Side-chain swaps in a nanobody directed at a Pseudonocardia Asp23 protein

The starting design was a nanobody (VHH) modelled against an Asp23-family protein from Pseudonocardia, or possibly one domain of it. It sat across a pair of helices and an adjoining loop, using all three CDRs and part of its framework. Every structure here was a prediction, and every statement about binding was inferred from those models without measurement.

Target sequence: MNDIDVTDMNDTDIPVPPESGSCADTTHQAAAAVAAAVRACPLVAGLHPGDRDHTRTDHPDRDPVLGVRLDAGTVVVGVVGYHPTRVEDLARAVRRAVRGLHPDADVTVCVEDMLPTGPEPQ

Starting nanobody sequence: QVQLQESGGGLVQAGGSLRLSCAASGRTSSIDITGWFRQAPGKEREFVAAIVAANGVTNYADSVKGRFTISRDNAKNTVYLQMNSLKPEDTAVYYCAAVDPYGNIARAQYWGQGTQVTVSS

In silico complex, binder last:
Amino acid sequence: MNDIDVTDMNDTDIPVPPESGSCADTTHQAAAAVAAAVRACPLVAGLHPGDRDHTRTDHPDRDPVLGVRLDAGTVVVGVVGYHPTRVEDLARAVRRAVRGLHPDADVTVCVEDMLPTGPEPQ
Amino acid sequence: QVQLQESGGGLVQAGGSLRLSCAASGRTSSIDITGWFRQAPGKEREFVAAIVAANGVTNYADSVKGRFTISRDNAKNTVYLQMNSLKPEDTAVYYCAAVDPYGNIARAQYWGQGTQVTVSS
């Protein structure tokens, strides 16, 4: 099939102002959307990039989205929950939130920590 | 800083519908996620639904999924909860809640005063 190489822009190209939706912008926006959906889950205490700091989506000009990585066909989400929530219930809630955006995505949820249940929010 | 005002509550017969509104005022550009919680007498407050301002993504409690719809009118800084097929079990005070960026809806920073919904048999 065709040999159209769309990745050969990095070293020698004269910078062009980015059009909306550049590859890095699109990926970062998609990761940010996933992070927000996860933050909208009541069982989630926070997003977490993992012990090795690998669950994240970087961007050259913007802050990284911690706790979300977009691999081909897979969304990896690192989260923190609250005791006494069951890990299974937390993971299920997060998968459902991600599939609201990407119904066909394969979703991996890494439960990185569980915080004590504290007093209700002020 | 941010004030939330609920409206639209009332008395309705089972099977009926209501639409709640949550109007935000103040520094509304800092609101990232808005949601609804409810509390029946003698019960803990429970999550109902949430919507992300930037992209409209929603989350629903299992008990209301398919019956309730959360939506947002960005021009009016107002979030709605359309409640259909109401059951007596939906009777509660409904609270609007919102968070700043990087906050989590589980520990919302801003709350309204609540609006009563009563569903009779």
């Amino acid at each position: 099939m065709n040999d159209i190489d769309v990745t050969d822009m990095n070293d020698t190209d004269i910078p062009v102002p980015p059009e909306s939706g550049s590859c890095a912008d699109t990926t970062h926006q998609a990761a940010a959307a996933v992070a927000a959906a996860v933050r909208a889950c009541p069982l989630v205490a926070g997003l977490h990039p993992g012990d090795r700091d690998h669950t994240r989506t970087d961007h050259p000009d913007r802050d990284p989205v911690l706790g979300v990585r977009l691999d081909a066909g897979t969304v990896v989400v690192g989260v923190v929950g609250y005791h006494p929530t069951r890990v299974e219930d937390l993971a299920r809630a997060v998968r459902r939130a991600v599939r609201g955006l990407h119904p066909d995505a394969d979703v991996t949820v890494c439960v990185e920590d569980m915080l004590p249940t504290g007093p209700e929010p002020q | 800083q941010v004030q939330l005002q609920e409206s639209g509550g009332g008395l309705v017969q089972a099977g009926g519908s209501l639409r709640l509104s949550c109007a935000a005022s103040g520094r509304t550009s800092s609101i990232d996620i808005t949601g609804w919680f409810r509390q029946a007498p003698g019960k803990e407050r429970e999550f109902v639904a949430a919507i992300v301002a930037a992209n409209g993504v929603t989350n629903y409690a299992d008990s209301v999924k398919g019956r309730f719809t959360i939506s947002r009118d960005n021009a009016k800084n107002t979030v709605y909860l359309q409640m259909n097929s109401l059951k007596p079990e939906d009777t509660a005070v409904y609270y609007c809640a919102a968070v700043d960026p990087y906050g989590n809806i589980a520990r919302a920073q801003y709350w309204g005063q609540g609006t009563q919904v009563t569903v009779s048999s």

Residues are numbered sequentially along each chain, without an antibody numbering scheme. In CDR1, Asp32 formed a salt bridge with target Arg39, with Ile33 nestled alongside. Val52 and Val57 of CDR2 rested on the helices, and Asn59 hydrogen-bonded to the backbone of target Ala40. CDR3 ran from target Arg39 past Pro42 to Tyr82. In the framework, Phe47 lay against target Pro42, while Arg45 and Asp62 paired with target Glu120 and Arg96, respectively. Each variant was compared with the parent, meaning the best design up to that point.

1. The swap Val57→Lys in CDR2 ranked far worse than the starting design. Valine had rested against target Ala37 and Leu101, a nonpolar patch between the helices, whereas the lysine variant could not be placed on the target with confidence. The patch probably offered nothing to compensate a charged group for its lost water.

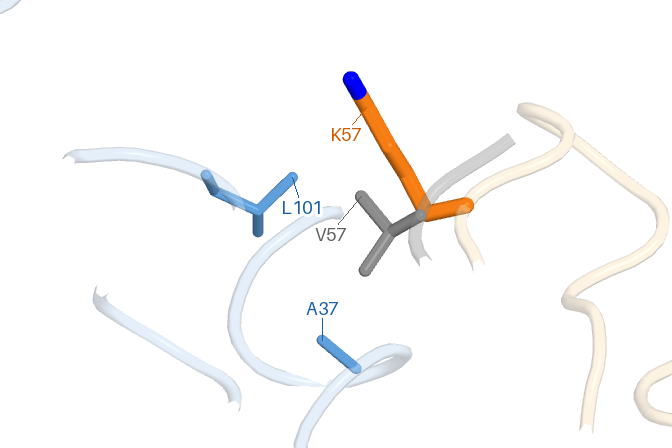
Val57→Lys beside target Ala37 and Leu101, with the old side chain gray, the new one orange and target residues blue. Each close-up shows one of several predicted models, with close polar atoms joined by dashes; a bond that most other predictions lack is treated as absent in the text.

2. With Ile105→Gly in CDR3, predicted affinity was much lower. The isoleucine had shared a main-chain hydrogen bond with target Arg39 and covered Ala40 and Cys41. No reliable pose emerged for the variant. Glycine can still make backbone hydrogen bonds, so the likelier causes were the missing hydrophobic side chain and a more flexible loop.

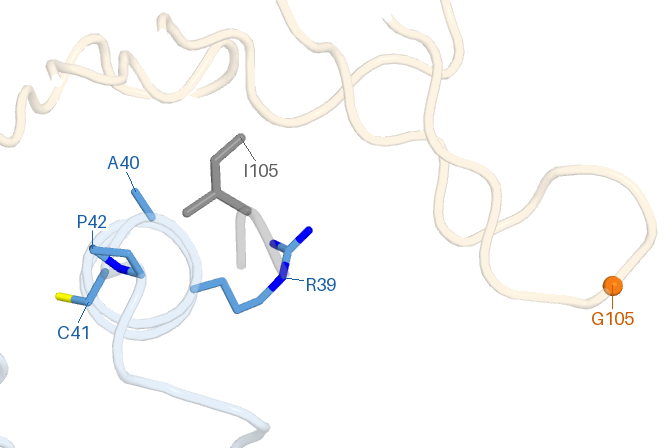
Ile105→Gly overlaid on the parent's pose, with target Arg39, Ala40, Cys41 and Pro42.

3. Tyr102→Glu, also in CDR3, scored above the parent and was carried forward. Tyrosine had only grazed target Arg39 and Asp63, and glutamate kept just a marginal contact with Arg39. A negative charge near that arginine may have been favorable, but no salt bridge was modelled, and the contacts did little to explain the gain.

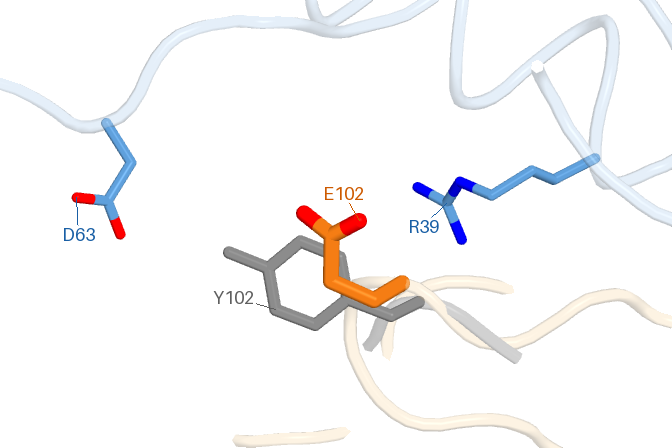
Tyr102→Glu with target Arg39 and Asp63.

4. The predicted effect of Val57→Phe was positive, and this variant became the parent. Where valine had reached target Ala37 and Leu101, the ring also extended to Ala97 and Gly100. Alanine and glycine leave shallow, open surfaces on a helix, and a broad nonpolar side chain appeared to cover them more fully.

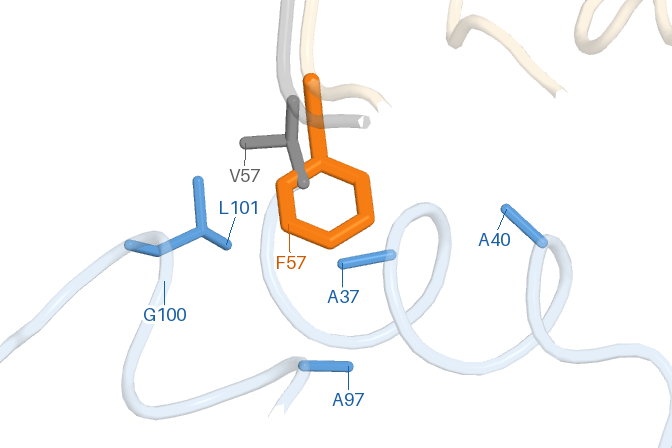
Val57→Phe among target Ala37, Ala40, Ala97, Gly100 and Leu101.

5. Val52→Met in CDR2 and Arg107→Tyr in CDR3 together scored far below the parent. Valine had sat on target Ala36 and arginine had lain against Tyr82, but the variant's placement was too uncertain to assign contacts. Methionine may have been too long for its space, or tyrosine a poor substitute for a flexible cation beside an aromatic ring. The two effects could not be separated, and neither swap was kept.

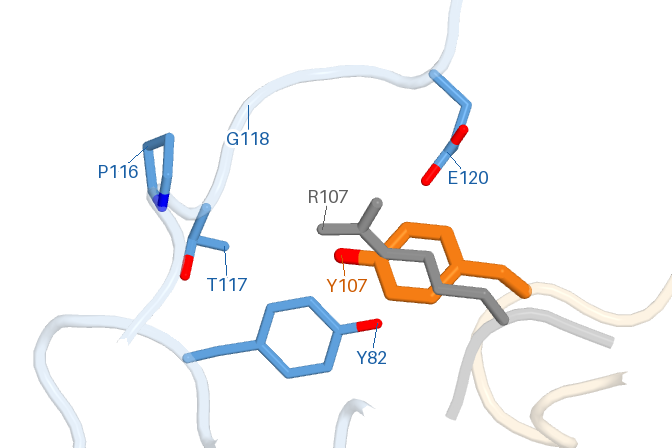
Arg107→Tyr overlaid on the parent's pose, with target Tyr82, Pro116, Thr117, Gly118 and Glu120.

6. For Gly103→Leu in CDR3, the predicted effect was strongly negative. The glycine backbone had hydrogen-bonded to target Arg39, and with leucine the model no longer settled on a dependable complex. Glycine adopts backbone angles that are costly for other residues, and the loop may have needed such a shape to present that bond.

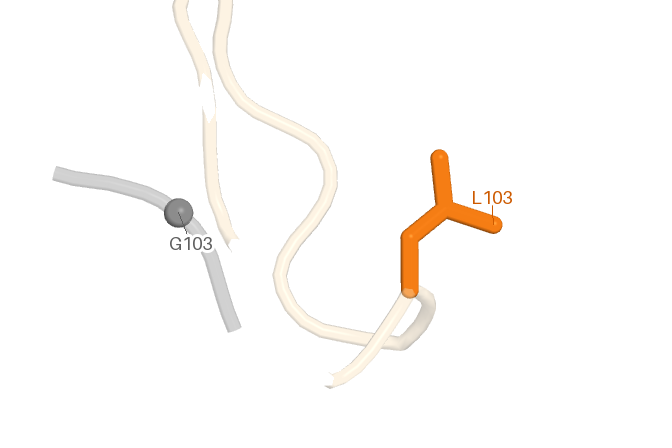
Gly103→Leu overlaid on the parent's pose, with no target residue near enough to be drawn.

7. Ile33→Phe in CDR1 ranked far worse than the parent. Isoleucine had fitted against target Arg39 and Ala40, while the phenylalanine variant lacked a credible binding pose. Both side chains are hydrophobic, which suggested a problem of shape: a rigid ring may have crowded this part of the helix.

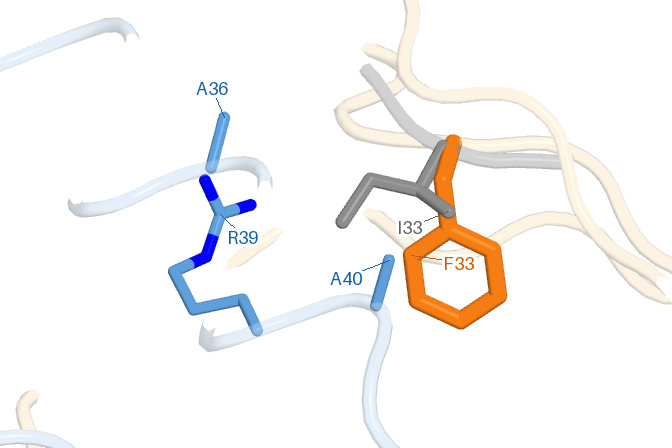
Ile33→Phe overlaid on the parent's pose, with target Ala36, Arg39 and Ala40.

8. Predicted affinity was also much lower with Ala106→Trp in CDR3. The alanine methyl group had touched target Pro42, and the variant gave no trustworthy arrangement of the two proteins. Aromatic rings often stack well on proline, but this one was already flanked by the nanobody's Phe47, and there was probably little room for an indole.

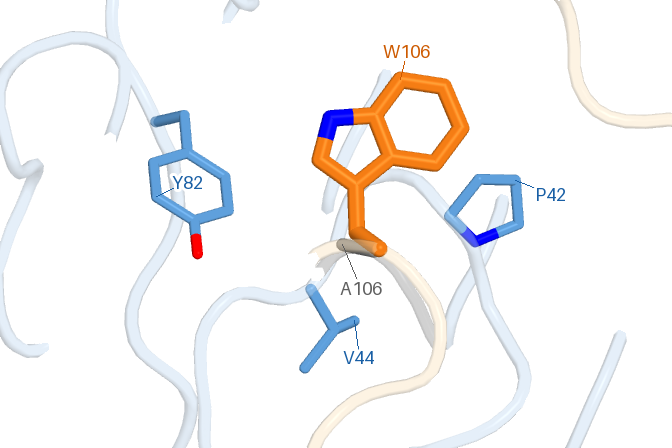
Ala106→Trp with target Pro42, Val44 and Tyr82.

9. The CDR2 swap Phe57→Leu scored below the parent, so phenylalanine stayed. Leucine still met target Ala37 and Leu101 but gave up Ala97 and Gly100, returning to the footprint of the original valine. Nonpolar character seemed sufficient to hold the pose, with the wider reach of the ring supplying the extra benefit.

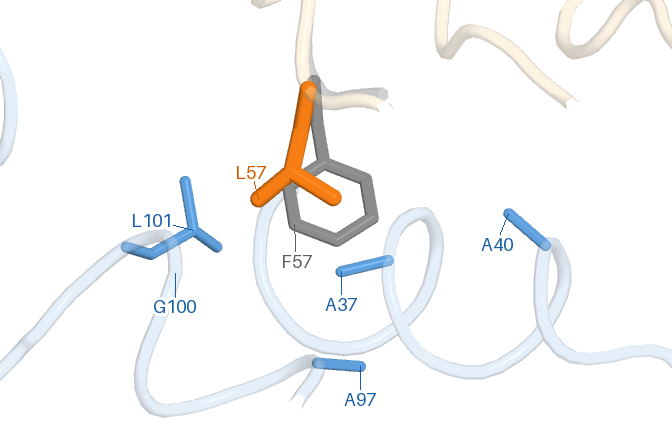
Phe57→Leu among target Ala37, Ala40, Ala97, Gly100 and Leu101.

10. Combining Ala106→Phe with Arg107→Tyr had a large negative predicted effect. These neighboring CDR3 residues had contacted target Pro42 and Tyr82, respectively, and their replacement left the binding mode unresolved. The result agreed with the idea that position 106 could not house a ring, although the tyrosine, never tested alone, may also have contributed.

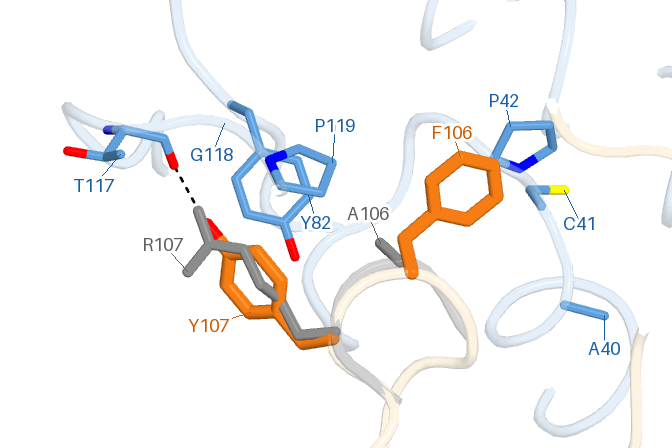
Ala106→Phe and Arg107→Tyr, with target residues including Ala40, Cys41, Pro42 and Tyr82.

11. Gly103→Thr ranked far worse than the parent. No well-defined complex was predicted in which to look for the backbone hydrogen bond that glycine had made to target Arg39. Threonine is smaller and more polar than leucine, so their shared outcome pointed toward a need for glycine itself.

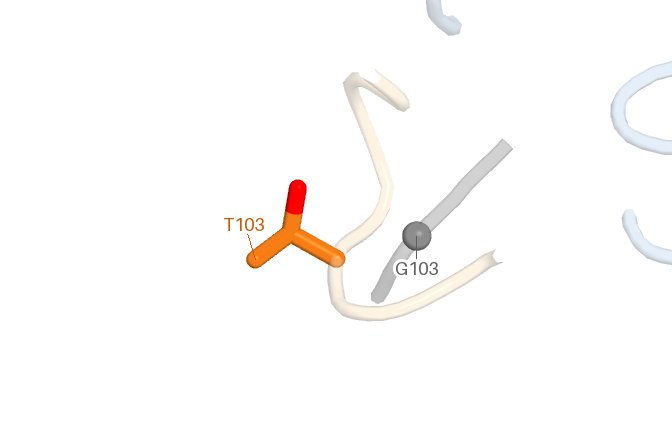
Gly103→Thr, with no target residue within drawing range.

12. Ile105→Lys gave a much lower predicted affinity. The parent's isoleucine had lain over target Ala40 and Cys41 with its backbone bonded to that of Arg39, whereas the variant's position was uncertain. Lysine would have brought a positive charge onto a nonpolar surface next to an arginine. Taken with the glycine result, this suggested that the site needed hydrophobic bulk.

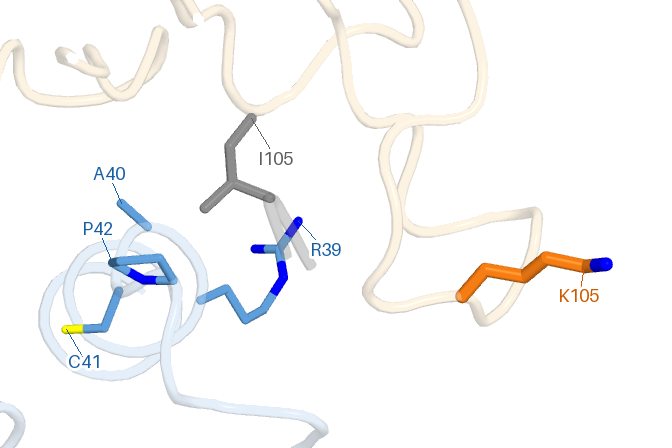
Ile105→Lys overlaid on the parent's pose, with target Arg39, Ala40, Cys41 and Pro42.

13. Asp32→Glu in CDR1 and Asn104→Thr in CDR3 jointly ranked better than the parent, and both were carried forward. Glutamate preserved the salt bridge to target Arg39. Threonine leaned against that same arginine, giving up the hydrogen bond that asparagine had made to the backbone of target Ala45. The nanobody's Asp100 also lost its backbone hydrogen bond to Arg39. A longer acid or closer packing around the arginine may have outweighed these losses, but neither swap could be credited separately.

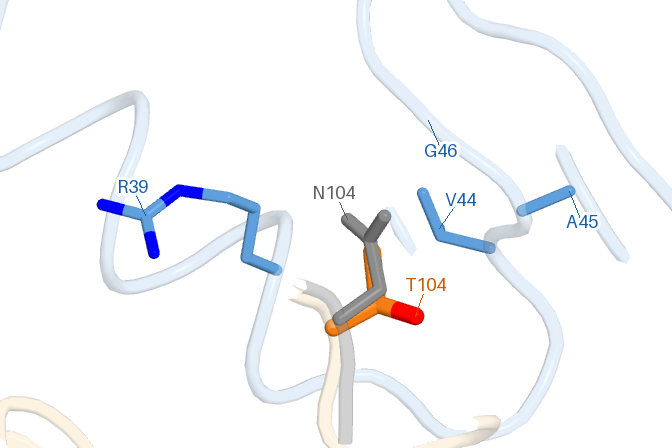
Asn104→Thr with target Arg39, Val44, Ala45 and Gly46.

14. Gly103→Val scored far below the new parent. Glycine had still been bonded through its backbone to target Arg39, and valine left the nanobody without a convincing pose. Like threonine, valine branches close to the main chain, and it plausibly restricted a turn that depended on glycine's freedom.

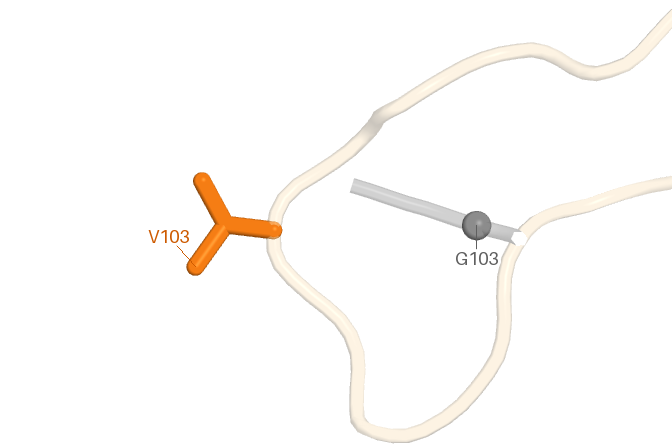
Gly103→Val overlaid on the parent's pose, with no target residue close enough to appear.

15. The predicted effect of Gly103→Ile with Thr104→Leu was strongly negative, and the parent was retained. Both original residues had engaged target Arg39, glycine by its backbone and threonine by packing, and no reliable placement was found for the variant. Given the earlier single swaps, the loss of glycine could have been enough, which left the influence of leucine at 104 unknown.

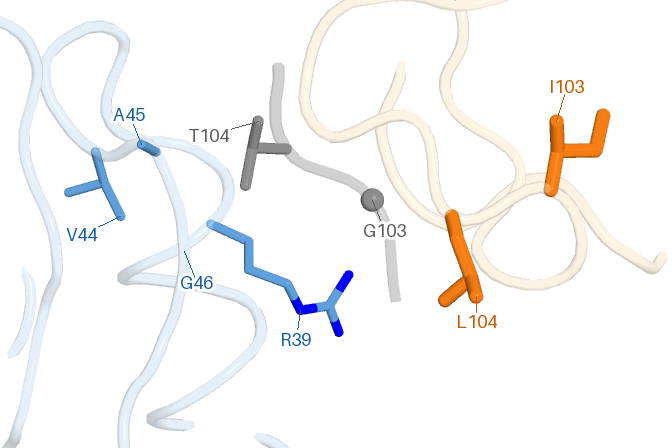
Gly103→Ile and Thr104→Leu overlaid on the parent's pose, with target Arg39, Val44, Ala45 and Gly46.

The best design overall was variant 13, which carried Asp32→Glu, Val57→Phe, Tyr102→Glu and Asn104→Thr. It ranked far better than the starting design, and its interface was predicted with confidence.

Final nanobody sequence: QVQLQESGGGLVQAGGSLRLSCAASGRTSSIEITGWFRQAPGKEREFVAAIVAANGFTNYADSVKGRFTISRDNAKNTVYLQMNSLKPEDTAVYYCAAVDPEGTIARAQYWGQGTQVTVSS

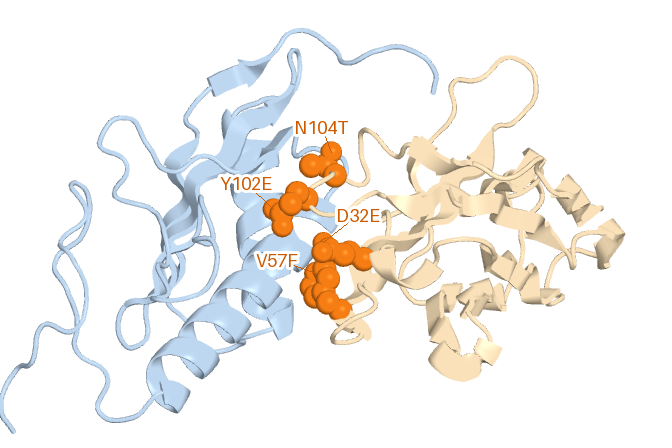
The whole final complex, with the target pale blue, the nanobody pale orange and the side chains that differ from the start as orange spheres.

Taken together, the predictions favored a binder organized around target Arg39 and the nonpolar surface beside it. In the final model, that arginine was held by an acid at nanobody position 32, packing from Ile33 and Thr104, and backbone hydrogen bonds from Gly103 and Ile105, with Glu102 preferred to tyrosine nearby. Ile105 also covered target Ala40 and Cys41, and small Ala106 shared target Pro42 with Phe47. Position 57 did best with an aromatic ring, which finally spanned target Ala37, Ala40, Ala97 and Leu101. Val52 and Arg107 remained against target Ala36 and Tyr82, though their individual importance was not established. The models argued against lysine at 57 or 105, removal of the side chain at 105, bulky rings at 33 or 106, and every tested replacement of Gly103.